Client: What surface does my nanobody cover on its target, 4a-hydroxytetrahydrobiopterin dehydratase from Sessilibacter corallicola?

Target sequence: MSQYSQMNERDIDQELSRLIGWIKIESEGIAKLEKVFSYRDYQQAVQSAQRVADLADEHNHHPLLIIEWGKLTVQWWTHSANGLSETDFNLARATDDLLFVPQ

Starting nanobody: QVQLQESGGGLVQAGGSLRLSCAASGQTLSNYIVGWFRQAPGKEREFVALIFGSKGRAYYADSVQGRFTISRDNAETTVYLQMNSLKPEDTAVYYCAAKRFGSNGRLADADYWGQGTQVTVSS

Folding the sequences together gives this model.
Amino acid sequence: MSQYSQMNERDIDQELSRLIGWIKIESEGIAKLEKVFSYRDYQQAVQSAQRVADLADEHNHHPLLIIEWGKLTVQWWTHSANGLSETDFNLARATDDLLFVPQ
Amino acid sequence: QVQLQESGGGLVQAGGSLRLSCAASGQTLSNYIVGWFRQAPGKEREFVALIFGSKGRAYYADSVQGRFTISRDNAETTVYLQMNSLKPEDTAVYYCAAKRFGSNGRLADADYWGQGTQVTVSS
């Protein structure tokens, strides 16, 4: 099964339950993973967005990034799957690793 | 499966430098996110630096930014932490950790850890 194939709903629910702070949203009929990261200022949000951009280029799979003062929104989905694939969950986990925030 | 072995710790005066090594056995680290963590007595283990990807991209904790450099050899079997301008606050046991890209969990809870190497910075 391709890591870019659309996942069934049970597998999505299982993978989502293992993430912290990621939610499933629907935008224009397409399921996506979303997490919002908070920072003290705009430059920290920009720096964090750059880390996610580096990750995306490494894997040739690119998210929507929304940068606001003190806030970075990251959305992952697979266009060819019209929804979520295993790759989106792998990248969500890697996003958390790169944007590591101490508890 | 990967086994990690740290080396290079020791006693150094403030302002000095040390280079830590984390050697992988059995396979390369090319598909792993690799990081250094440290733990001082009575404190929680904290993130220091990580390296990932084919281009060797590196990210650092604010407390070490500009003083520490993470890198790896061309064979991608050893990851280094060059520690410059050391301070007494850097005194800790340093651990390397590796997490396969895309696996569950956080790098801080990775399945593969070294035994740790002591770094002591005297004033």
């Amino acid at each position: 099964m391709s890591q870019y194939s659309q996942m069934n709903e049970r597998d999505i629910d299982q993978e989502l339950s293992r993430l912290i702070g990621w939610i499933k949203i629907e935008s224009e009929g397409i399921a996506k993973l979303e997490k919002v990261f908070s920072y003290r200022d705009y430059q920290q949000a920009v720096q964090s967005a750059q880390r996610v951009a580096d990750l995306a280029d490494e894997h040739n799979h690119h998210p929507l990034l929304i940068i606001e003062w003190g806030k970075l929104t990251v959305q992952w989905w697979t266009h060819s799957a019209n929804g979520l694939s295993e790759t989106d969950f792998n990248l969500a986990r890697a996003t958390d690793d790169l944007l590591f925030v101490p508890q | 499966q990967v086994q990690l072995q740290e080396s290079g710790g020791g006693l150094v005066q403030a302002g000095g430098s040390l280079r830590l090594s984390c050697a992988a056995s059995g396979q390369t680290l090319s598909n792993y996110i690799v990081g250094w963590f440290r733990q001082a007595p009575g404190k929680e283990r904290e993130f220091v630096a990580l390296i990932f990807g084919s281009k060797g991209r590196a990210y650092y904790a604010d407390s070490v930014q500009g003083r520490f450099t993470i890198s790896r050899d061309n064979a991608e079997t050893t990851v280094y932490l060059q520690m410059n301008s050391l301070k007494p606050e850097d005194t800790a046991v340093y651990y390397c950790a590796a997490k396969r890209f895309g696996s569950n969990g956080r790098l801080a809870d990775a399945d593969y850890w070294g035994q740790g190497t002591q770094v002591t910075v005297s004033s």

Consultant: A mostly helical face, where the target's L55, A94 and L98 form a hydrophobic patch edged by acidic D54, E58 and D97 and basic R18, R51 and R93. CDR2 covers the D54 side, and CDR3 runs along R93 and D97. Numbering is sequential along each chain, with no antibody scheme. All structures and outcomes here are computed, with each mutation judged by a model's assessment of the interface rather than by measurement.

Client: Take F52W/N104Y. In the binder, F52 of CDR2 packs against the target's D54, L55 and L98, while N104 of CDR3 touches R18 and hydrogen-bonds to R93.

Consultant: The pair is predicted to improve binding and becomes the baseline. W52 keeps those neighbours and adds E58. Y104 lies against both arginines and hydrogen-bonds to E15 and R18. The binder's G102 also gains a backbone hydrogen bond to D97, as L107 loses one. Larger aromatics probably cover more surface, though this design cannot divide the credit.

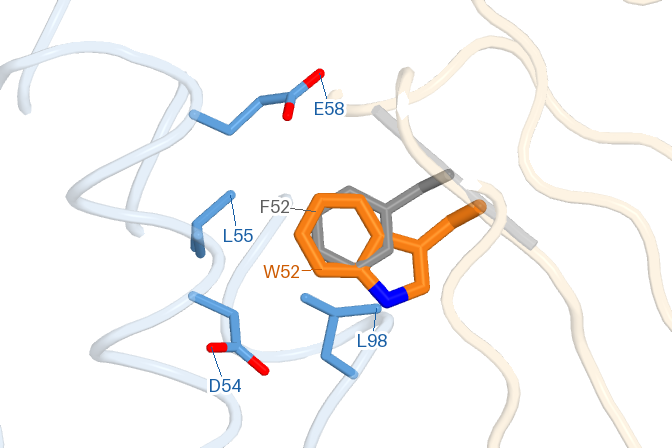
F52W beside the target's D54, L55, E58 and L98, with the old side chain gray, the new one orange and target residues blue. Each close-up shows one of several predicted models, with close polar atoms joined by dashes; the discussion ignores those that don't recur across predictions.

Client: What about L50N/Y104N? L50, in CDR2, now rests on the target's F100, and Y104 has the contacts you just described.

Consultant: It ranks lower, so the baseline stays. N50 only grazes D97, N104 keeps just its packing on R93, and the G102 bond to D97 goes. Both mutations trade a larger, more hydrophobic side chain for a small amide, and either could be responsible.

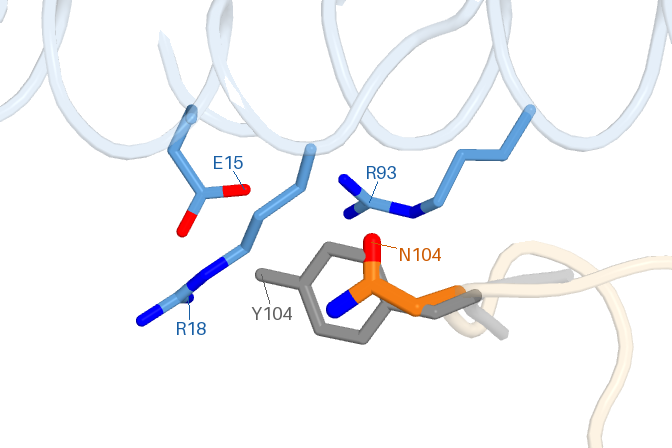
Y104N with the target's E15, R18 and R93.

Client: And I33K? That CDR1 isoleucine sits against the target's D97.

Consultant: Predicted binding is far worse, and the model cannot place the binder with confidence. Lysine might seem a natural partner for aspartate, but the binder's K99 already pairs with D97 in the starting design. My inference is that this spot suits a compact hydrophobic side chain.

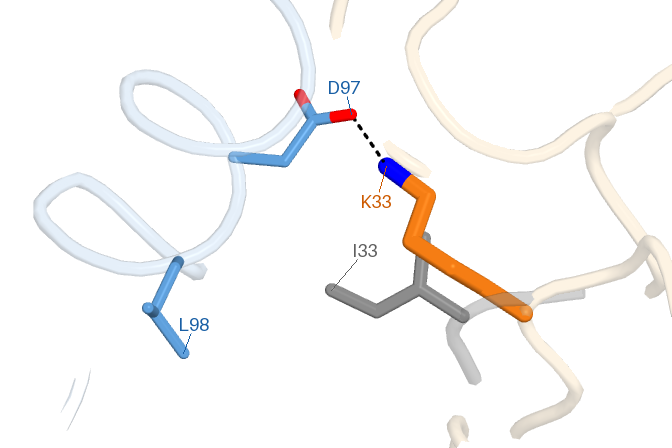
I33K near the target's D97 and L98.

Client: In CDR2, R57 packs against the target's D54 and forms salt bridges with D54 and E58. What does R57L do?

Consultant: The ranking is about the same, and the baseline keeps arginine. Leucine still touches D54 but cannot form salt bridges. They seem to add little, perhaps because water competes for those charges.

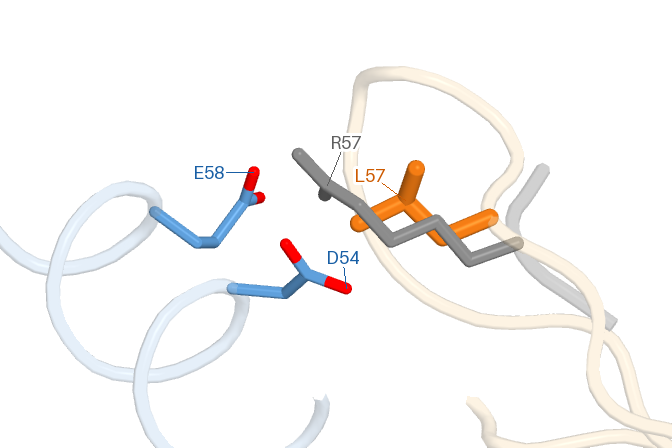
R57L with the target's D54 and E58.

Client: How about Y59L/L107F? Y59, beside CDR2's other contacts, lies on the target's R51 and L98, while L107 in CDR3 just brushes D97.

Consultant: Predicted binding hardly changes, so neither is kept. L59 holds both contacts and adds the target's V101, F107 remains marginal, and the binder's A108 picks up the target's F100. Leucine apparently supplies enough packing at 59.

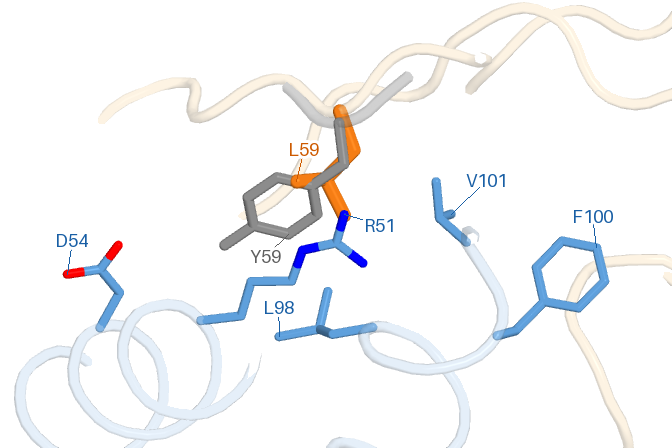
Y59L among the target's R51, D54, L98, F100 and V101.

Client: Next is L50W/S103D. L50 touches the target's F100, and S103 in CDR3 barely reaches R93.

Consultant: This design ranks far lower and is dropped. No reliable pose emerges, so there are no new contacts to read. Tryptophan may be too bulky, or aspartate may disturb the loop near the target's acidic D97; the two cannot be separated.

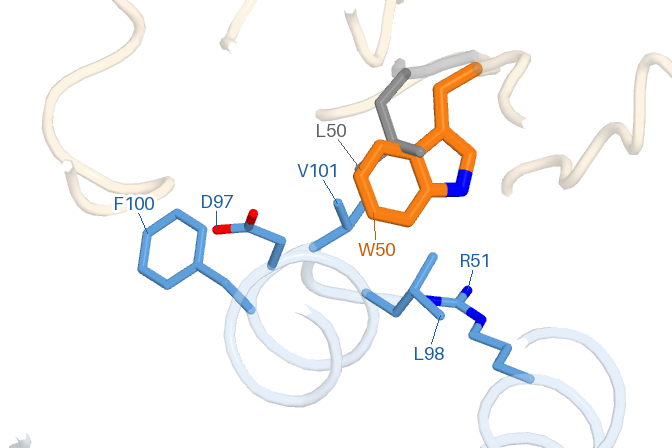
L50W near the target's R51, D97, L98, F100 and V101.

Client: The binder's G102 hydrogen-bonds through its backbone to the target's R93 and D97. What happens with G102D?

Consultant: It is predicted to impair binding, leaving the baseline as it is. D102 makes only glancing contact with N90 and R93, both backbone bonds disappear, and the neighbouring F101 loses the target's L98. Glycine probably lets the loop approach the helix more closely than aspartate can.

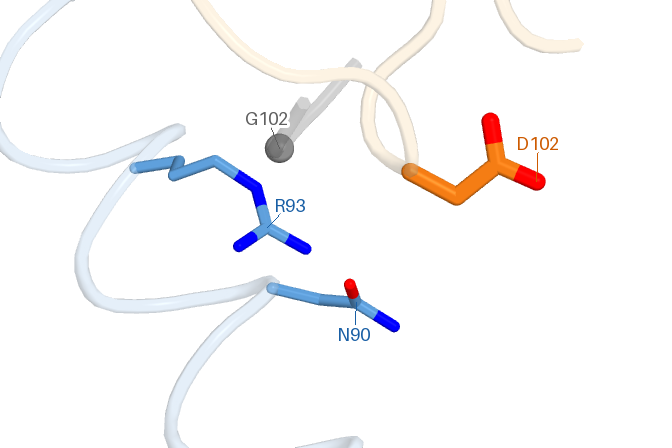
G102D with the target's N90 and R93, the old binder laid onto the new pose.

Client: And Y59F, where the tyrosine packs against the target's R51 and L98?

Consultant: It ranks level with the baseline and is not adopted. Phenylalanine keeps both contacts, which suggests that the hydroxyl is dispensable.

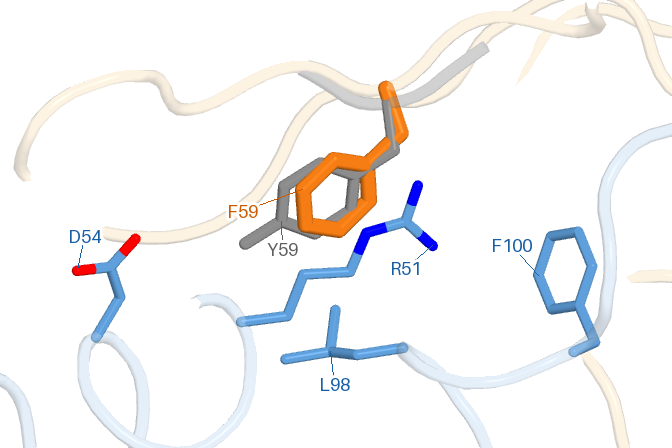
Y59F with the target's R51, D54, L98 and F100.

Client: What about G102R, at the glycine whose backbone bonds to R93 and D97?

Consultant: The design is predicted to bind worse, so glycine stays. R102 packs against the target's N90 and retains the bond to R93, but loses the one to D97. Since both charges fare worse, the likely problem is accommodating a side chain here.

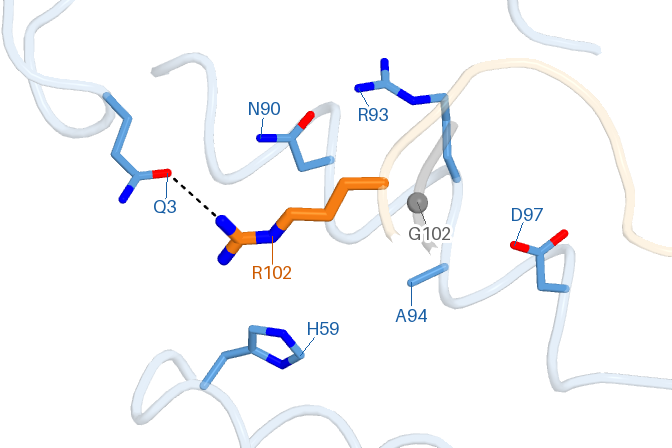
G102R among the target's Q3, H59, N90, R93, A94 and D97.

Client: The binder's R100, in CDR3, has no consistent contact with the target. How does R100I fare?

Consultant: It ranks higher and joins the baseline. I100 scarcely touches D97, although the adjacent F101 now packs against that aspartate. The contacts explain little; a branched side chain may help set the loop's shape.

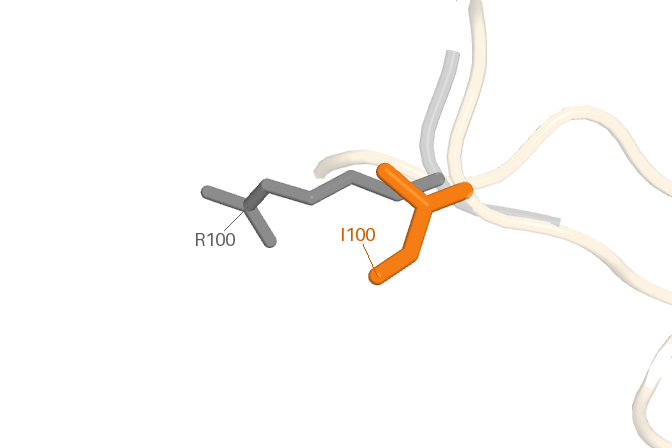
R100I, with no target residue close enough to be drawn.

Client: Consider W52L/F101R. W52 covers the target's D54, L55, E58 and L98, and the binder's F101 covers L55, A94, D97 and L98.

Consultant: Together they are predicted to impair binding severely and are not kept. The model finds no convincing arrangement of the complex. Both positions face the hydrophobic patch, so shrinking one while charging the other plausibly undermines the core, though their separate effects are unknown.

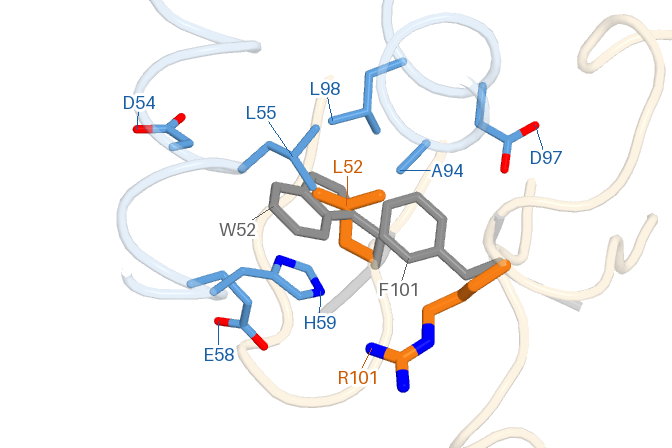
W52L/F101R laid onto the earlier design's pose, with the target's D54, L55, E58, H59, A94, D97 and L98.

Client: And F101L alone, at that same phenylalanine over L55, A94, D97 and L98?

Consultant: That is predicted to bind far better, making it the new baseline. L101 keeps A94, D97 and L98 but gives up L55. The binder's Y104 regains a hydrogen bond to R18, while Y59 loses its L98 contact and a hydrogen bond to D54. These changes alone don't explain so large a gain. Leucine may simply fit the patch better than a rigid ring.

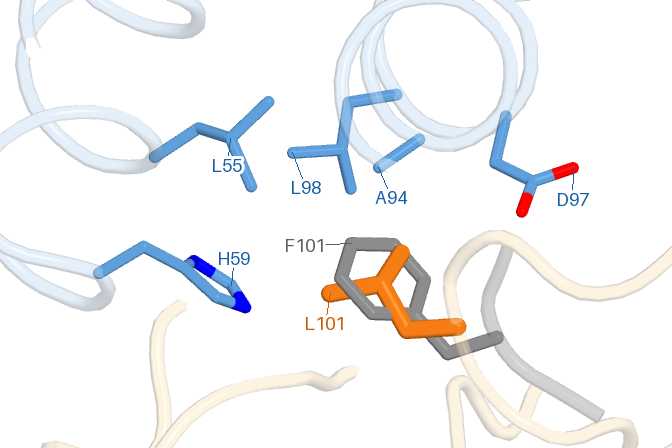
F101L with the target's L55, H59, A94, D97 and L98.

Client: What of G102E/G105D? G102 has its backbone bonds to R93 and D97, and G105, also in CDR3, skims D97.

Consultant: It falls far lower in the ranking, and the baseline holds. E102 hydrogen-bonds to the target's H59, touches N90 and keeps the R93 bond, while D105 stays peripheral. A salt bridge appears between the binder's D62 and the target's R40. However, the backbone bond to D97 is lost and L101 leaves L98, suggesting an unseated loop.

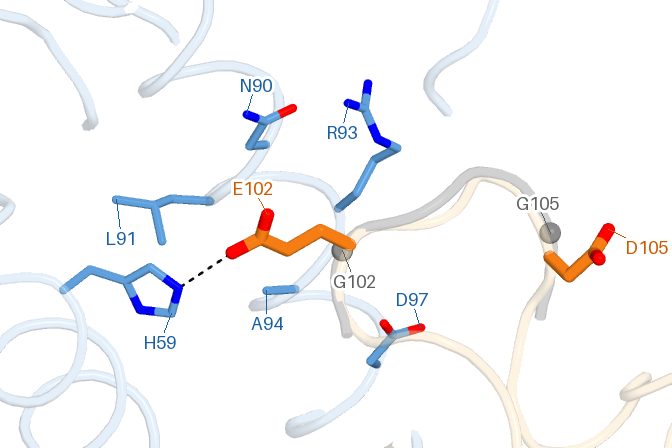
G102E/G105D with the target's H59, N90, L91, R93, A94 and D97.

Client: Then S103T/Y104R? S103 is barely in contact with R93, while Y104 lies against R18 and R93 and hydrogen-bonds to E15 and R18.

Consultant: Predicted binding is worse, so both are set aside. T103 is as marginal as serine. R104 forms a salt bridge with the target's E15 and still touches R18, but brings positive charge close to both target arginines. Repulsion is a plausible cause, although threonine's share is unknown.

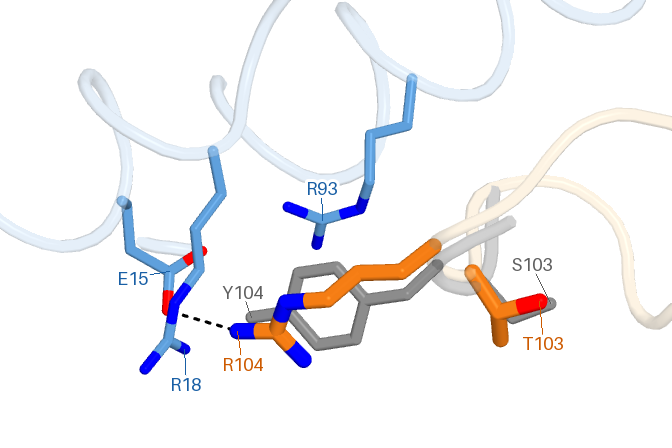
S103T/Y104R with the target's E15, R18 and R93.

Client: R57 currently packs against the target's D54 and forms a salt bridge with it. What does R57K change?

Consultant: Little in the ranking, so arginine remains. Lysine preserves both interactions, and the binder's L107 picks up the target's F100. As with leucine, position 57 looks tolerant.

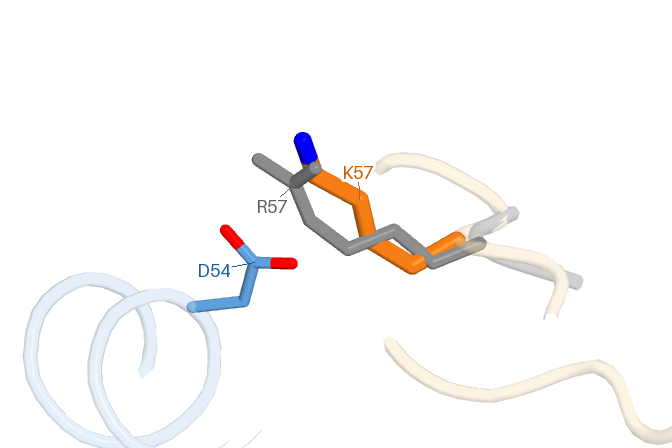
R57K beside the target's D54.

Client: How does W52M/S103K compare? W52 spans D54, L55, E58 and L98, and S103 sits at the fringe of R93.

Consultant: It is predicted to bind much worse and is not carried forward. M52 misses E58, and K103 hardly engages R93. The binder's L101 loses D97 and L98, and G102 loses its bond to D97. Weaker packing at 52, a positive charge near R93, or both could be displacing CDR3.

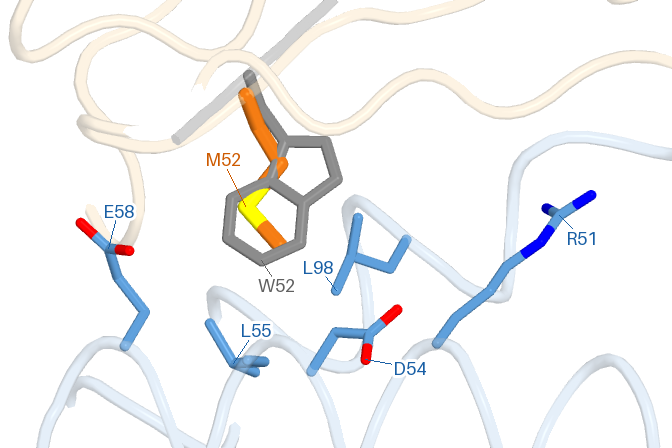
W52M with the target's R51, D54, L55, E58 and L98.

Client: What about G102E by itself, replacing the glycine bonded to R93 and D97?

Consultant: It ranks far lower, and the baseline is unchanged. Glutamate again reaches the target's H59 and N90 and keeps the R93 bond, while the D97 bond and L101's contact with L98 vanish. A large drop therefore doesn't require G105D. Every replacement tried at 102 loses that D97 bond, which points to backbone placement as the cause.

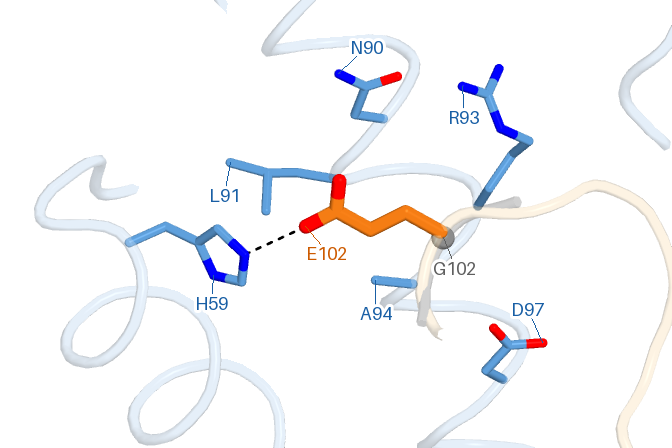
G102E among the target's H59, N90, L91, R93, A94 and D97.

Client: And W52F, returning to phenylalanine where tryptophan contacts D54, L55, E58 and L98?

Consultant: The reversal is predicted to impair binding, so tryptophan stays. F52 keeps the other contacts but loses E58, and L101 again loses L98. This isolates a benefit from W52 in the current baseline, probably because its larger ring fills more of the site and supports the neighbouring packing.

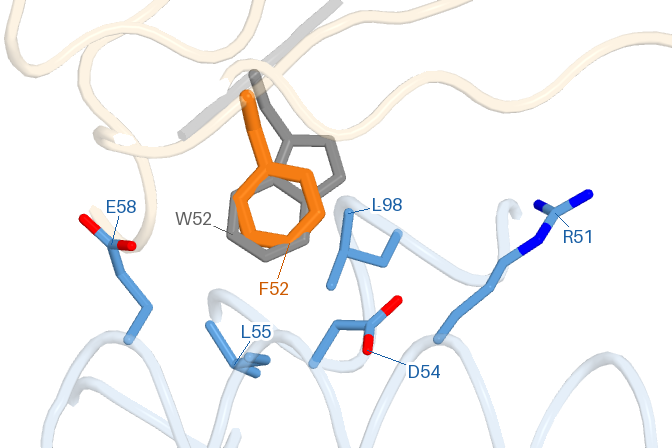
W52F with the target's R51, D54, L55, E58 and L98.

Client: Which design is best overall?

Consultant: The one carrying F52W/R100I/F101L/N104Y. It ranks far higher than the start, and its interface is predicted with confidence.

Final nanobody: QVQLQESGGGLVQAGGSLRLSCAASGQTLSNYIVGWFRQAPGKEREFVALIWGSKGRAYYADSVQGRFTISRDNAETTVYLQMNSLKPEDTAVYYCAAKILGSYGRLADADYWGQGTQVTVSS

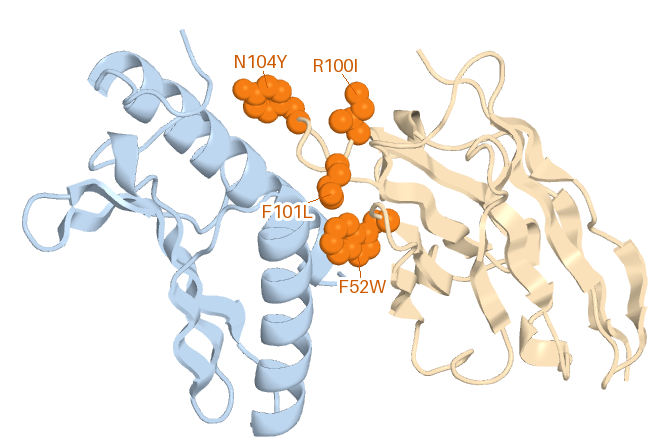
The whole final complex, with the target pale blue, the binder pale orange and side chains that differ from the start as orange spheres.

Client: So what does this target want from a binder?

Consultant: The predictions favor hydrophobic cover for the target's L55, A94 and L98, with a large aromatic at binder position 52 and leucine at 101. They favor glycine at 102, whose backbone bonds to R93 and D97, and isoleucine at 33 and 100. Tyrosine at 104 appears to suit the target's E15, R18 and R93, though it is never changed alone. The binder's S54 hydrogen bonds to E58 and K99 salt bridge with D97 persist but are untested, while 57 and 59 accept the substitutions tried.

They disfavor charged side chains at 33 and 102 and a smaller ring at 52. Paired mutations also counsel caution over replacing L50 or adding charge at 101, 103 or 104. New polar contacts do not seem to compensate for unseating CDR3 from the target's D97 and L98.